User: A phenylalanine flanked by a proline and a tyrosine marks this site on a DUF4325 domain-containing protein from Bradyrhizobium. The binder is an antibody Fv.

Target: MTTVIDIGRDFSRTPGGRLISDGPFSGQLFRDRTLAPALKDAVARGEKVTVVLDGPRGYLSSFLEEAFGGLVRFRVFDQKQLSGALEIVARDPFYEPYKRLALRYISEAKPSAIAAG

Starting design: VH: EVQLQESGPSLVKPSQTLSLTCSVTGDSISRNIWSWIRKFPGNKLEYMGYILVDRFTSYHPSLKSRISITRDTSKNQYYLQLNSVTTEDTATYYCARHPLDYWGQGTSVTVSS VL: DIVLTQSPATLSVTPGDSVSLSCRASQSVRIYLHWYQQKSHESPRLLIKYAKNLESGIPSRFSGSGSGTDFTLSINSVETEDFGMYFCQQAYSYLYTFGGGTKLEIK

Here is the predicted structure of the unmutated complex.
């Protein structure tokens, strides 16, 4: 069974920057309110979360790094858990560079000494 | 309302580096993907590559060893560098927003001794 | 590379004629095919995206059709402002490629 998160439909057609303090629809907000809770349930049940990137006009790199790289940086999940539970989808090839960048942020992320709240 | 404008030299000698600037107004280069395209004599168009963020680029395989696309978000500009040019690099160069919905006016570059 | 072959290379018509321009891809690009117009001394202008979606501000006499490997741009009742070059471009691959173009000229 797979949970589908469609960012353009379910979150925002205009995703913002990095942190909640930077403005609306931030990568932090998406991670904390939507993505991490869905992944927590999926990992516990041995299921997957599919994130669809289509819909928005584009993404700031800071949004993608905070939403996806931040899962690892704040020790919410490690890369092995994410490879089993998370699928990032770009249906329109327009979004493929954003998918590649999000995956790069996950793979390069290092857990920080300060855990996410 | 998105506008792109190319600037740079119109004449470059063989073996030198071609350097072009794209100035963008009406959109932030931090949000979208930004491209360089060139049109050869004879109307052949070639997609040269794009930049999404610093050091996150994709280039035409035939250009990979000599092309660099960079950006300066504080100036809202991005750049093309093409090393070791030959007369075969003579073309009109365009900057464009991905998915090529807005194009600059184009700048004609001749590579000649 | 995905090769796009446009035909005819040149199409000579009288204003008021209706025309069709062909673009054939070397492999399926599904619906990720766009059409551009380029007039003398101008940059390319996006006409149609995703094979058949007319871009805002483009006259309704332009239309597109096709999917997969065979695509057509149609102009119903050509106007004098329509003469120029027409290019197809595939956006299926990150390595975008363009067709060789069709020149639409006055007879």

How do they meet?

Advisor: Heavy-chain loops cover the target's Phe94, Pro97, Tyr98 and Leu101, while the light chain meets its Asp92 and Pro93. All structures and binding outcomes here are computed, not measured. Numbering is sequential along each chain, and binder residues are labelled heavy or light.

User: The first trial is light Tyr92Gln, where tyrosine grazes the target's Pro93. Where does it land relative to the start?

Advisor: Above it, in the predictions, so it becomes the working design. Glutamine also just grazes Pro93, leaving the gain unexplained.

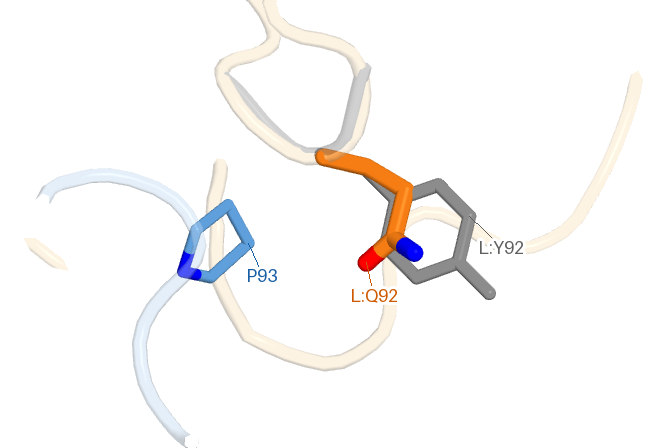
Light Tyr92Gln near Pro93, with the old side chain gray, the new one orange and target residues blue. In every panel, a dashed line is a polar contact in that particular model; a bond that most other predictions lack is treated as absent in the text.

User: Heavy Pro99, in CDR-H3, rests against the target's Phe94. How should Pro99Arg rank against the working design?

Advisor: Higher, as modelled, and it is carried forward. Arginine keeps that packing and adds a hydrogen bond to the target's Tyr95. Its long hydrocarbon stem and polar tip probably let it do both.

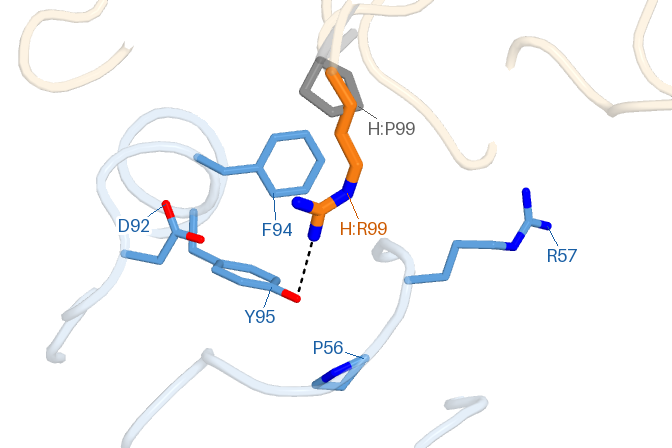
Heavy Pro99Arg with target Asp92, Phe94 and Tyr95.

User: With that arginine touching Phe94 and Tyr95, how would binding shift with heavy Arg99Phe?

Advisor: It is predicted to weaken, so arginine stays. The ring packs against Phe94 but cannot hydrogen-bond to Tyr95, suggesting that packing alone falls short here.

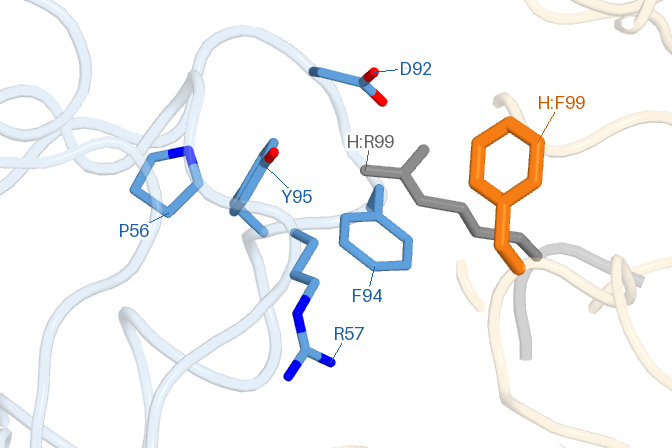
Heavy Arg99Phe with target Asp92, Phe94 and Tyr95.

User: Light Tyr94 has no steady target contact. Would Tyr94Val make a poorer binder?

Advisor: No, about as good by prediction, and the working design stands. Valine meets the target's Pro97, apparently to little benefit.

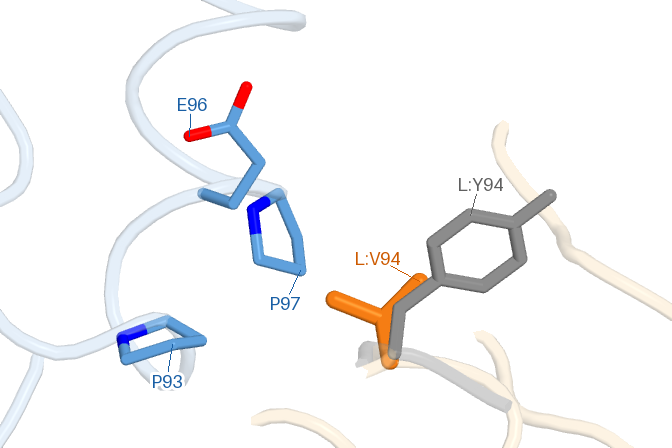
Light Tyr94Val near target Pro93, Glu96 and Pro97.

User: Heavy Arg31 lies against the target's Leu60, hydrogen-bonds to the Pro15 backbone, and bonds to Tyr98 through its own backbone. Does Arg31Trp hurt?

Advisor: No, predicted binding is essentially unchanged, and arginine remains. Tryptophan keeps only the Leu60 contact, so those hydrogen bonds seem dispensable.

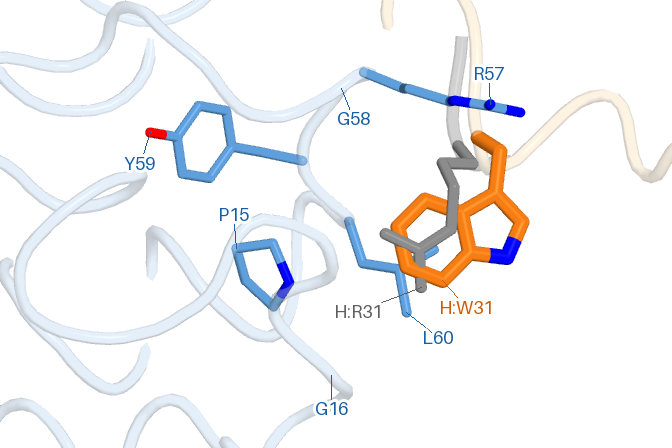
Heavy Arg31Trp with target Pro15 and Leu60.

User: Heavy Asp27 makes no lasting target contact. Does Asp27Tyr improve binding?

Advisor: No, it is computed to be on a par and is not adopted. Tyrosine makes no lasting contact either. Heavy Asn32 gains a hydrogen bond to the target's Arg57 backbone, and heavy Arg99 a salt bridge to Asp92, without evident benefit.

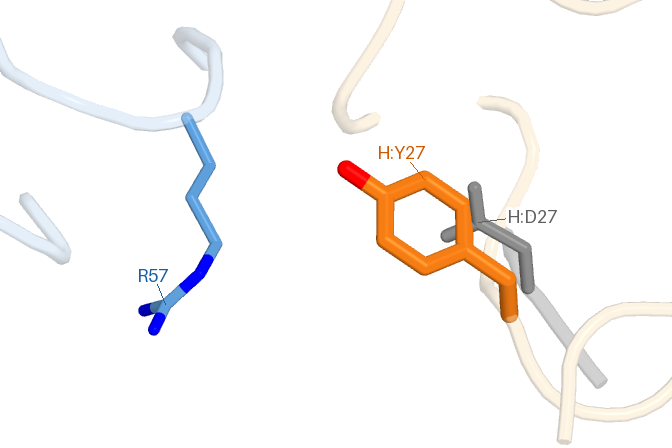
Heavy Asp27Tyr near target Arg57.

User: Now combine heavy Asp27Tyr, Tyr50Asn and His98Arg with light Ala91Phe. Heavy Tyr50 touches the target's Pro97 and hydrogen-bonds to Arg100, heavy His98 meets Phe94, and light Ala91 brushes Pro93. Where does this land?

Advisor: Below the working design in the predictions, so it is dropped. Heavy Asn50 loses both contacts, and heavy Tyr27 still has none. Heavy Arg98 bonds to the Phe94 backbone and meets Pro97, while light Phe91 skims Asp92 and Pro93. Lost ring packing at heavy 50 or 98 could be responsible, but neither substitution is isolated.

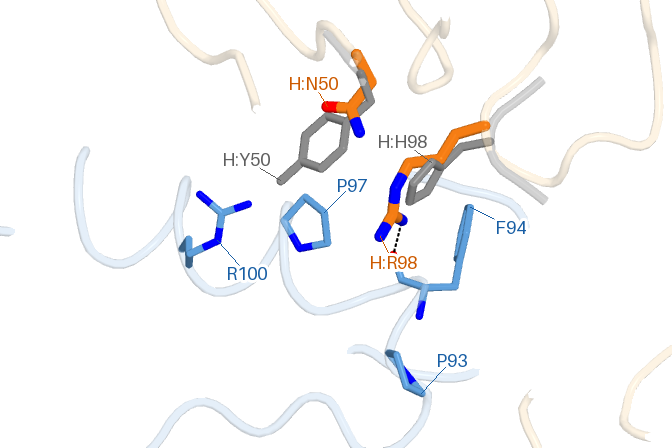
Heavy His98Arg and Tyr50Asn with target Phe94, Pro97 and Arg100.

User: Take heavy Asp27Glu, Ser30Arg and Val53Thr with light Tyr32Phe. Heavy Ser30 grazes the target's Tyr59, Leu60 and Ser61, heavy Val53 meets Leu101, and light Tyr32 covers Asp92 and Pro93. How should this rank?

Advisor: Higher, by prediction, and all four enter the working design. Heavy Arg30 settles against Leu60, heavy Glu27 brushes Arg57, and heavy Thr53 only skims Ser61 and Leu101. Light Phe32 preserves the ring's packing. Heavy Arg99 gains the Asp92 salt bridge, while heavy Tyr50 loses its Arg100 bond. No single substitution can take the credit.

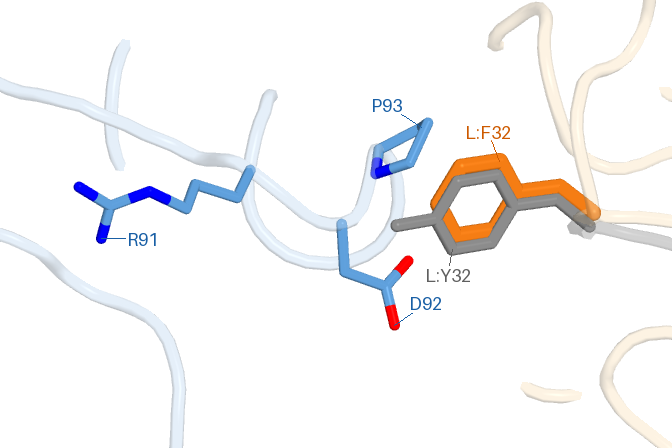
Light Tyr32Phe with target Arg91, Asp92 and Pro93.

User: Light Tyr50 both packs against and hydrogen-bonds to the target's Asp92. How would Tyr50Phe shift binding?

Advisor: Predicted binding holds steady, and tyrosine is retained. Without the hydroxyl, the ring hardly reaches Asp92. Heavy Arg99 also loses its Tyr95 bond, so neither hydrogen bond appears essential in this design.

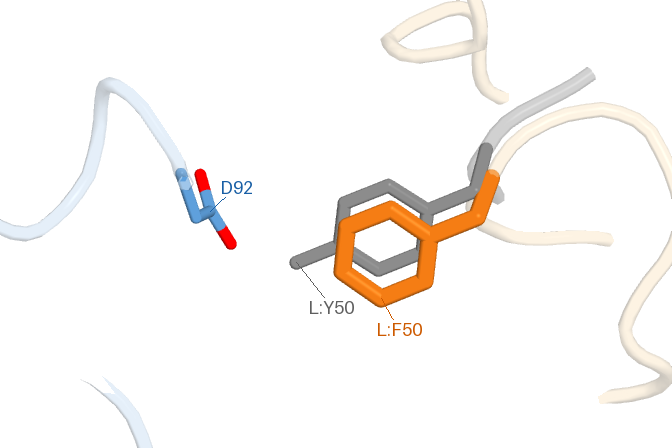
Light Tyr50Phe beside target Asp92.

User: Suppose heavy Arg30Lys, Leu52Trp, Arg97Ser and Arg99Phe were present. Heavy Arg30 meets the target's Leu60, and heavy Leu52 sits among Pro97, Tyr98 and Leu101. Heavy Arg97 has no steady contact, while heavy Arg99 engages Asp92, Phe94 and Tyr95. Would this be a poorer binder?

Advisor: Yes, far poorer as modelled, and it is discarded. No reliable pose emerges, so new contacts cannot be read. Arg99Phe is already unfavorable alone, and tryptophan might crowd the leucine's hydrophobic patch, but that is conjecture.

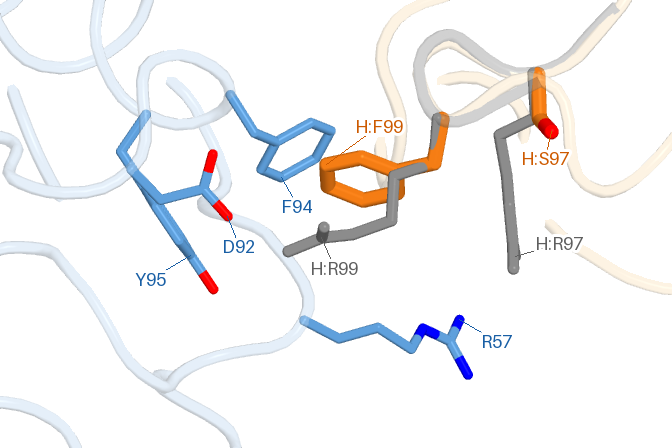
Heavy Arg99Phe and Arg97Ser, overlaid on the earlier design's pose, with target Asp92, Phe94 and Tyr95.

User: Light Phe32 lies over the target's Asp92 and Pro93. Does Phe32Leu hurt?

Advisor: Yes, predicted binding falls sharply, so phenylalanine stays. Leucine reaches only Pro93, and heavy Arg30 leaves Leu60. A flat ring, whether tyrosine or phenylalanine, probably spans this surface better than a branched side chain.

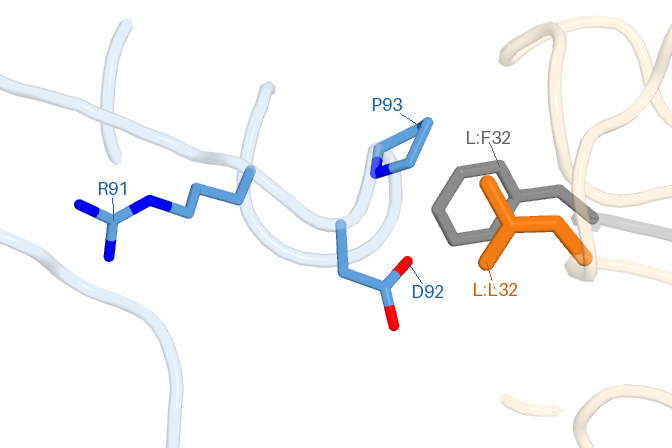
Light Phe32Leu with target Asp92 and Pro93.

User: Consider heavy Glu27Asp, Asn32Asp, Phe56Ile and Arg99Phe. Heavy Glu27 and Asn32 graze the target's Arg57, the latter also Phe94 and Tyr98. Heavy Phe56 covers Pro97, Arg100 and Leu101, and heavy Arg99 holds Asp92, Phe94 and Tyr95. Does binding improve?

Advisor: No, it is expected to decline, and the set is left behind. Both aspartates form salt bridges with Arg57, though heavy Arg31 now brings a like charge close to it. Heavy Ile56 keeps the same partners, heavy Phe99 retains only Phe94, and heavy Arg55 trades its backbone bond to Arg104 for packing. Losing heavy Arg99 plausibly contributes, although the effects cannot be separated.

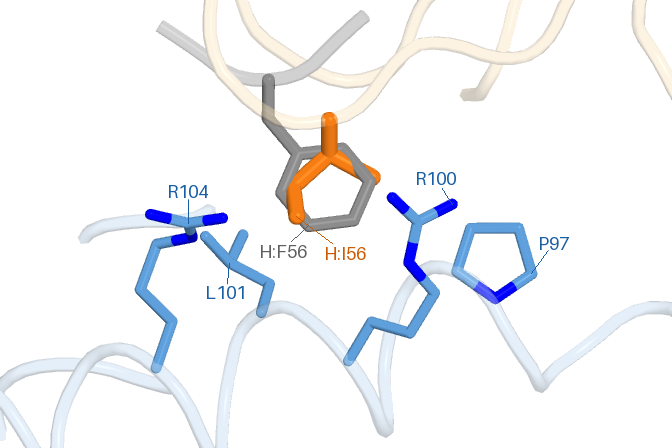
Heavy Phe56Ile with target Pro97, Arg100, Leu101 and Arg104.

User: Light Gln92 just brushes the target's Pro93. Where does Gln92Trp land?

Advisor: Level with the working design by prediction, so glutamine remains. Tryptophan packs against Pro93, while heavy Arg30 loses Leu60. Since tyrosine fares worse than glutamine here, size alone explains little.

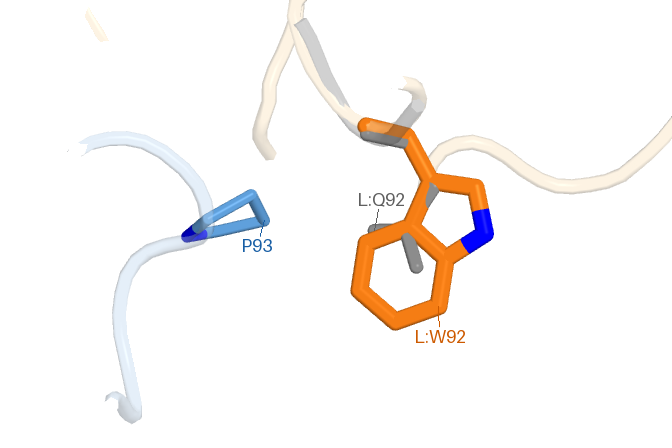
Light Gln92Trp beside target Pro93.

User: Heavy Glu27 lightly touches the target's Arg57. How should Glu27Asp rank on its own?

Advisor: About equal in the predictions, and glutamate stays. Aspartate makes the same glancing contact, without a salt bridge. This position seems peripheral.

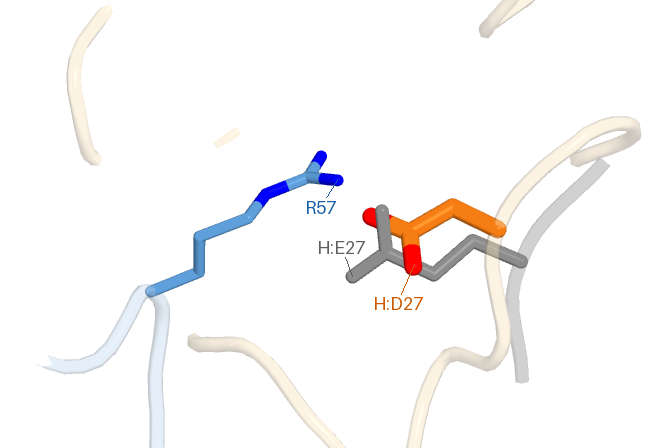
Heavy Glu27Asp near target Arg57.

User: Back at light Tyr50, with its packing and hydrogen bond to the target's Asp92, how would Tyr50Gln shift binding?

Advisor: No real shift is predicted, and the working design stands. Glutamine keeps the bond without the packing. Since phenylalanine is also tolerated, neither ring nor hydroxyl seems individually necessary.

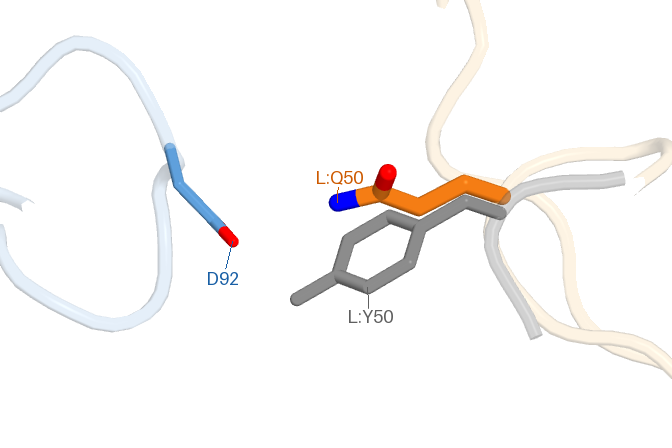
Light Tyr50Gln beside target Asp92.

User: Heavy Tyr50 rests on the target's Pro97. Would Tyr50Arg make a poorer binder?

Advisor: Yes, much poorer as computed, so tyrosine is kept. Arginine gives up Pro97 and puts positive charge near the target's Arg100. Repulsion may unsettle the wider interface, since heavy Leu52 also loses Pro97, heavy Arg30 loses Leu60 and heavy Arg99 loses Tyr95.

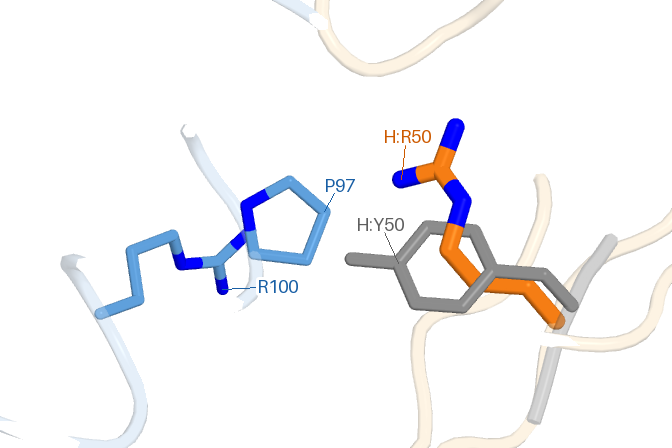
Heavy Tyr50Arg with target Pro97 and Arg100.

User: Heavy Arg99 pairs with the target's Asp92, packs against Phe94 and bonds to Tyr95. Does Arg99Thr hurt?

Advisor: Yes, predicted binding weakens, and arginine stays. Threonine keeps only Phe94. Like proline and phenylalanine, it lacks the long, charged side chain that probably suits this spot.

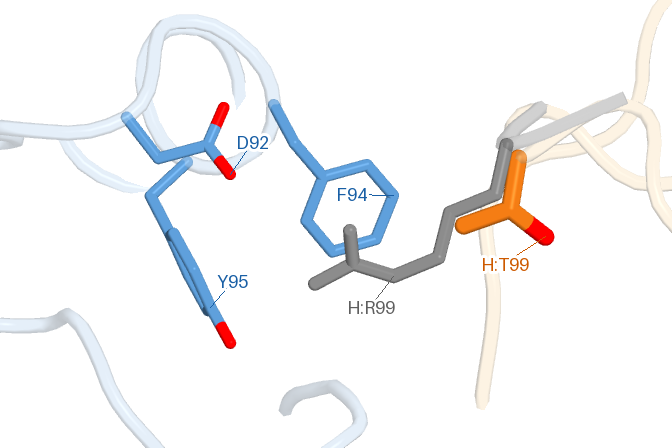
Heavy Arg99Thr with target Asp92, Phe94 and Tyr95.

User: Which design is best overall?

Advisor: The one carrying heavy Asp27Glu, Ser30Arg, Val53Thr and Pro99Arg with light Tyr32Phe and Tyr92Gln. It is predicted to bind far better than the start, with a confidently modelled interface.

Final design: VH: EVQLQESGPSLVKPSQTLSLTCSVTGESIRRNIWSWIRKFPGNKLEYMGYILTDRFTSYHPSLKSRISITRDTSKNQYYLQLNSVTTEDTATYYCARHRLDYWGQGTSVTVSS VL: DIVLTQSPATLSVTPGDSVSLSCRASQSVRIFLHWYQQKSHESPRLLIKYAKNLESGIPSRFSGSGSGTDFTLSINSVETEDFGMYFCQQAQSYLYTFGGGTKLEIK

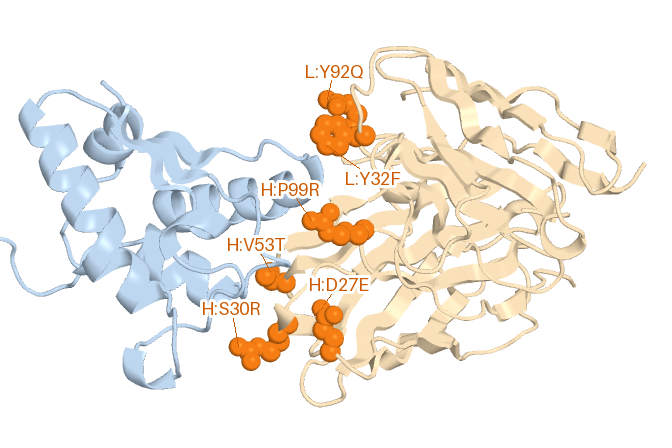
The final complex, with the target pale blue, the binder pale orange and side chains that differ from the start as orange spheres.

User: What does this target want from a binder?

Advisor: The predictions favor arginine at heavy 99, reaching the target's Asp92, Phe94 and Tyr95, and an aromatic ring at light 32 over Asp92 and Pro93. They also favor tyrosine at heavy 50 against Pro97. Heavy Ile33, Leu52 and Phe56 supply hydrophobic cover around Pro97, Tyr98 and Leu101, and heavy His98 meets Phe94, though none of these is tested alone.

Heavy 27 and 31 and light 50 and 94 tolerate the alternatives tried, and light 92 accepts glutamine or tryptophan. The predictions weigh against positive charge at heavy 50 beside the target's Arg100, leucine at light 32, and side chains at heavy 99 that only pack against Phe94.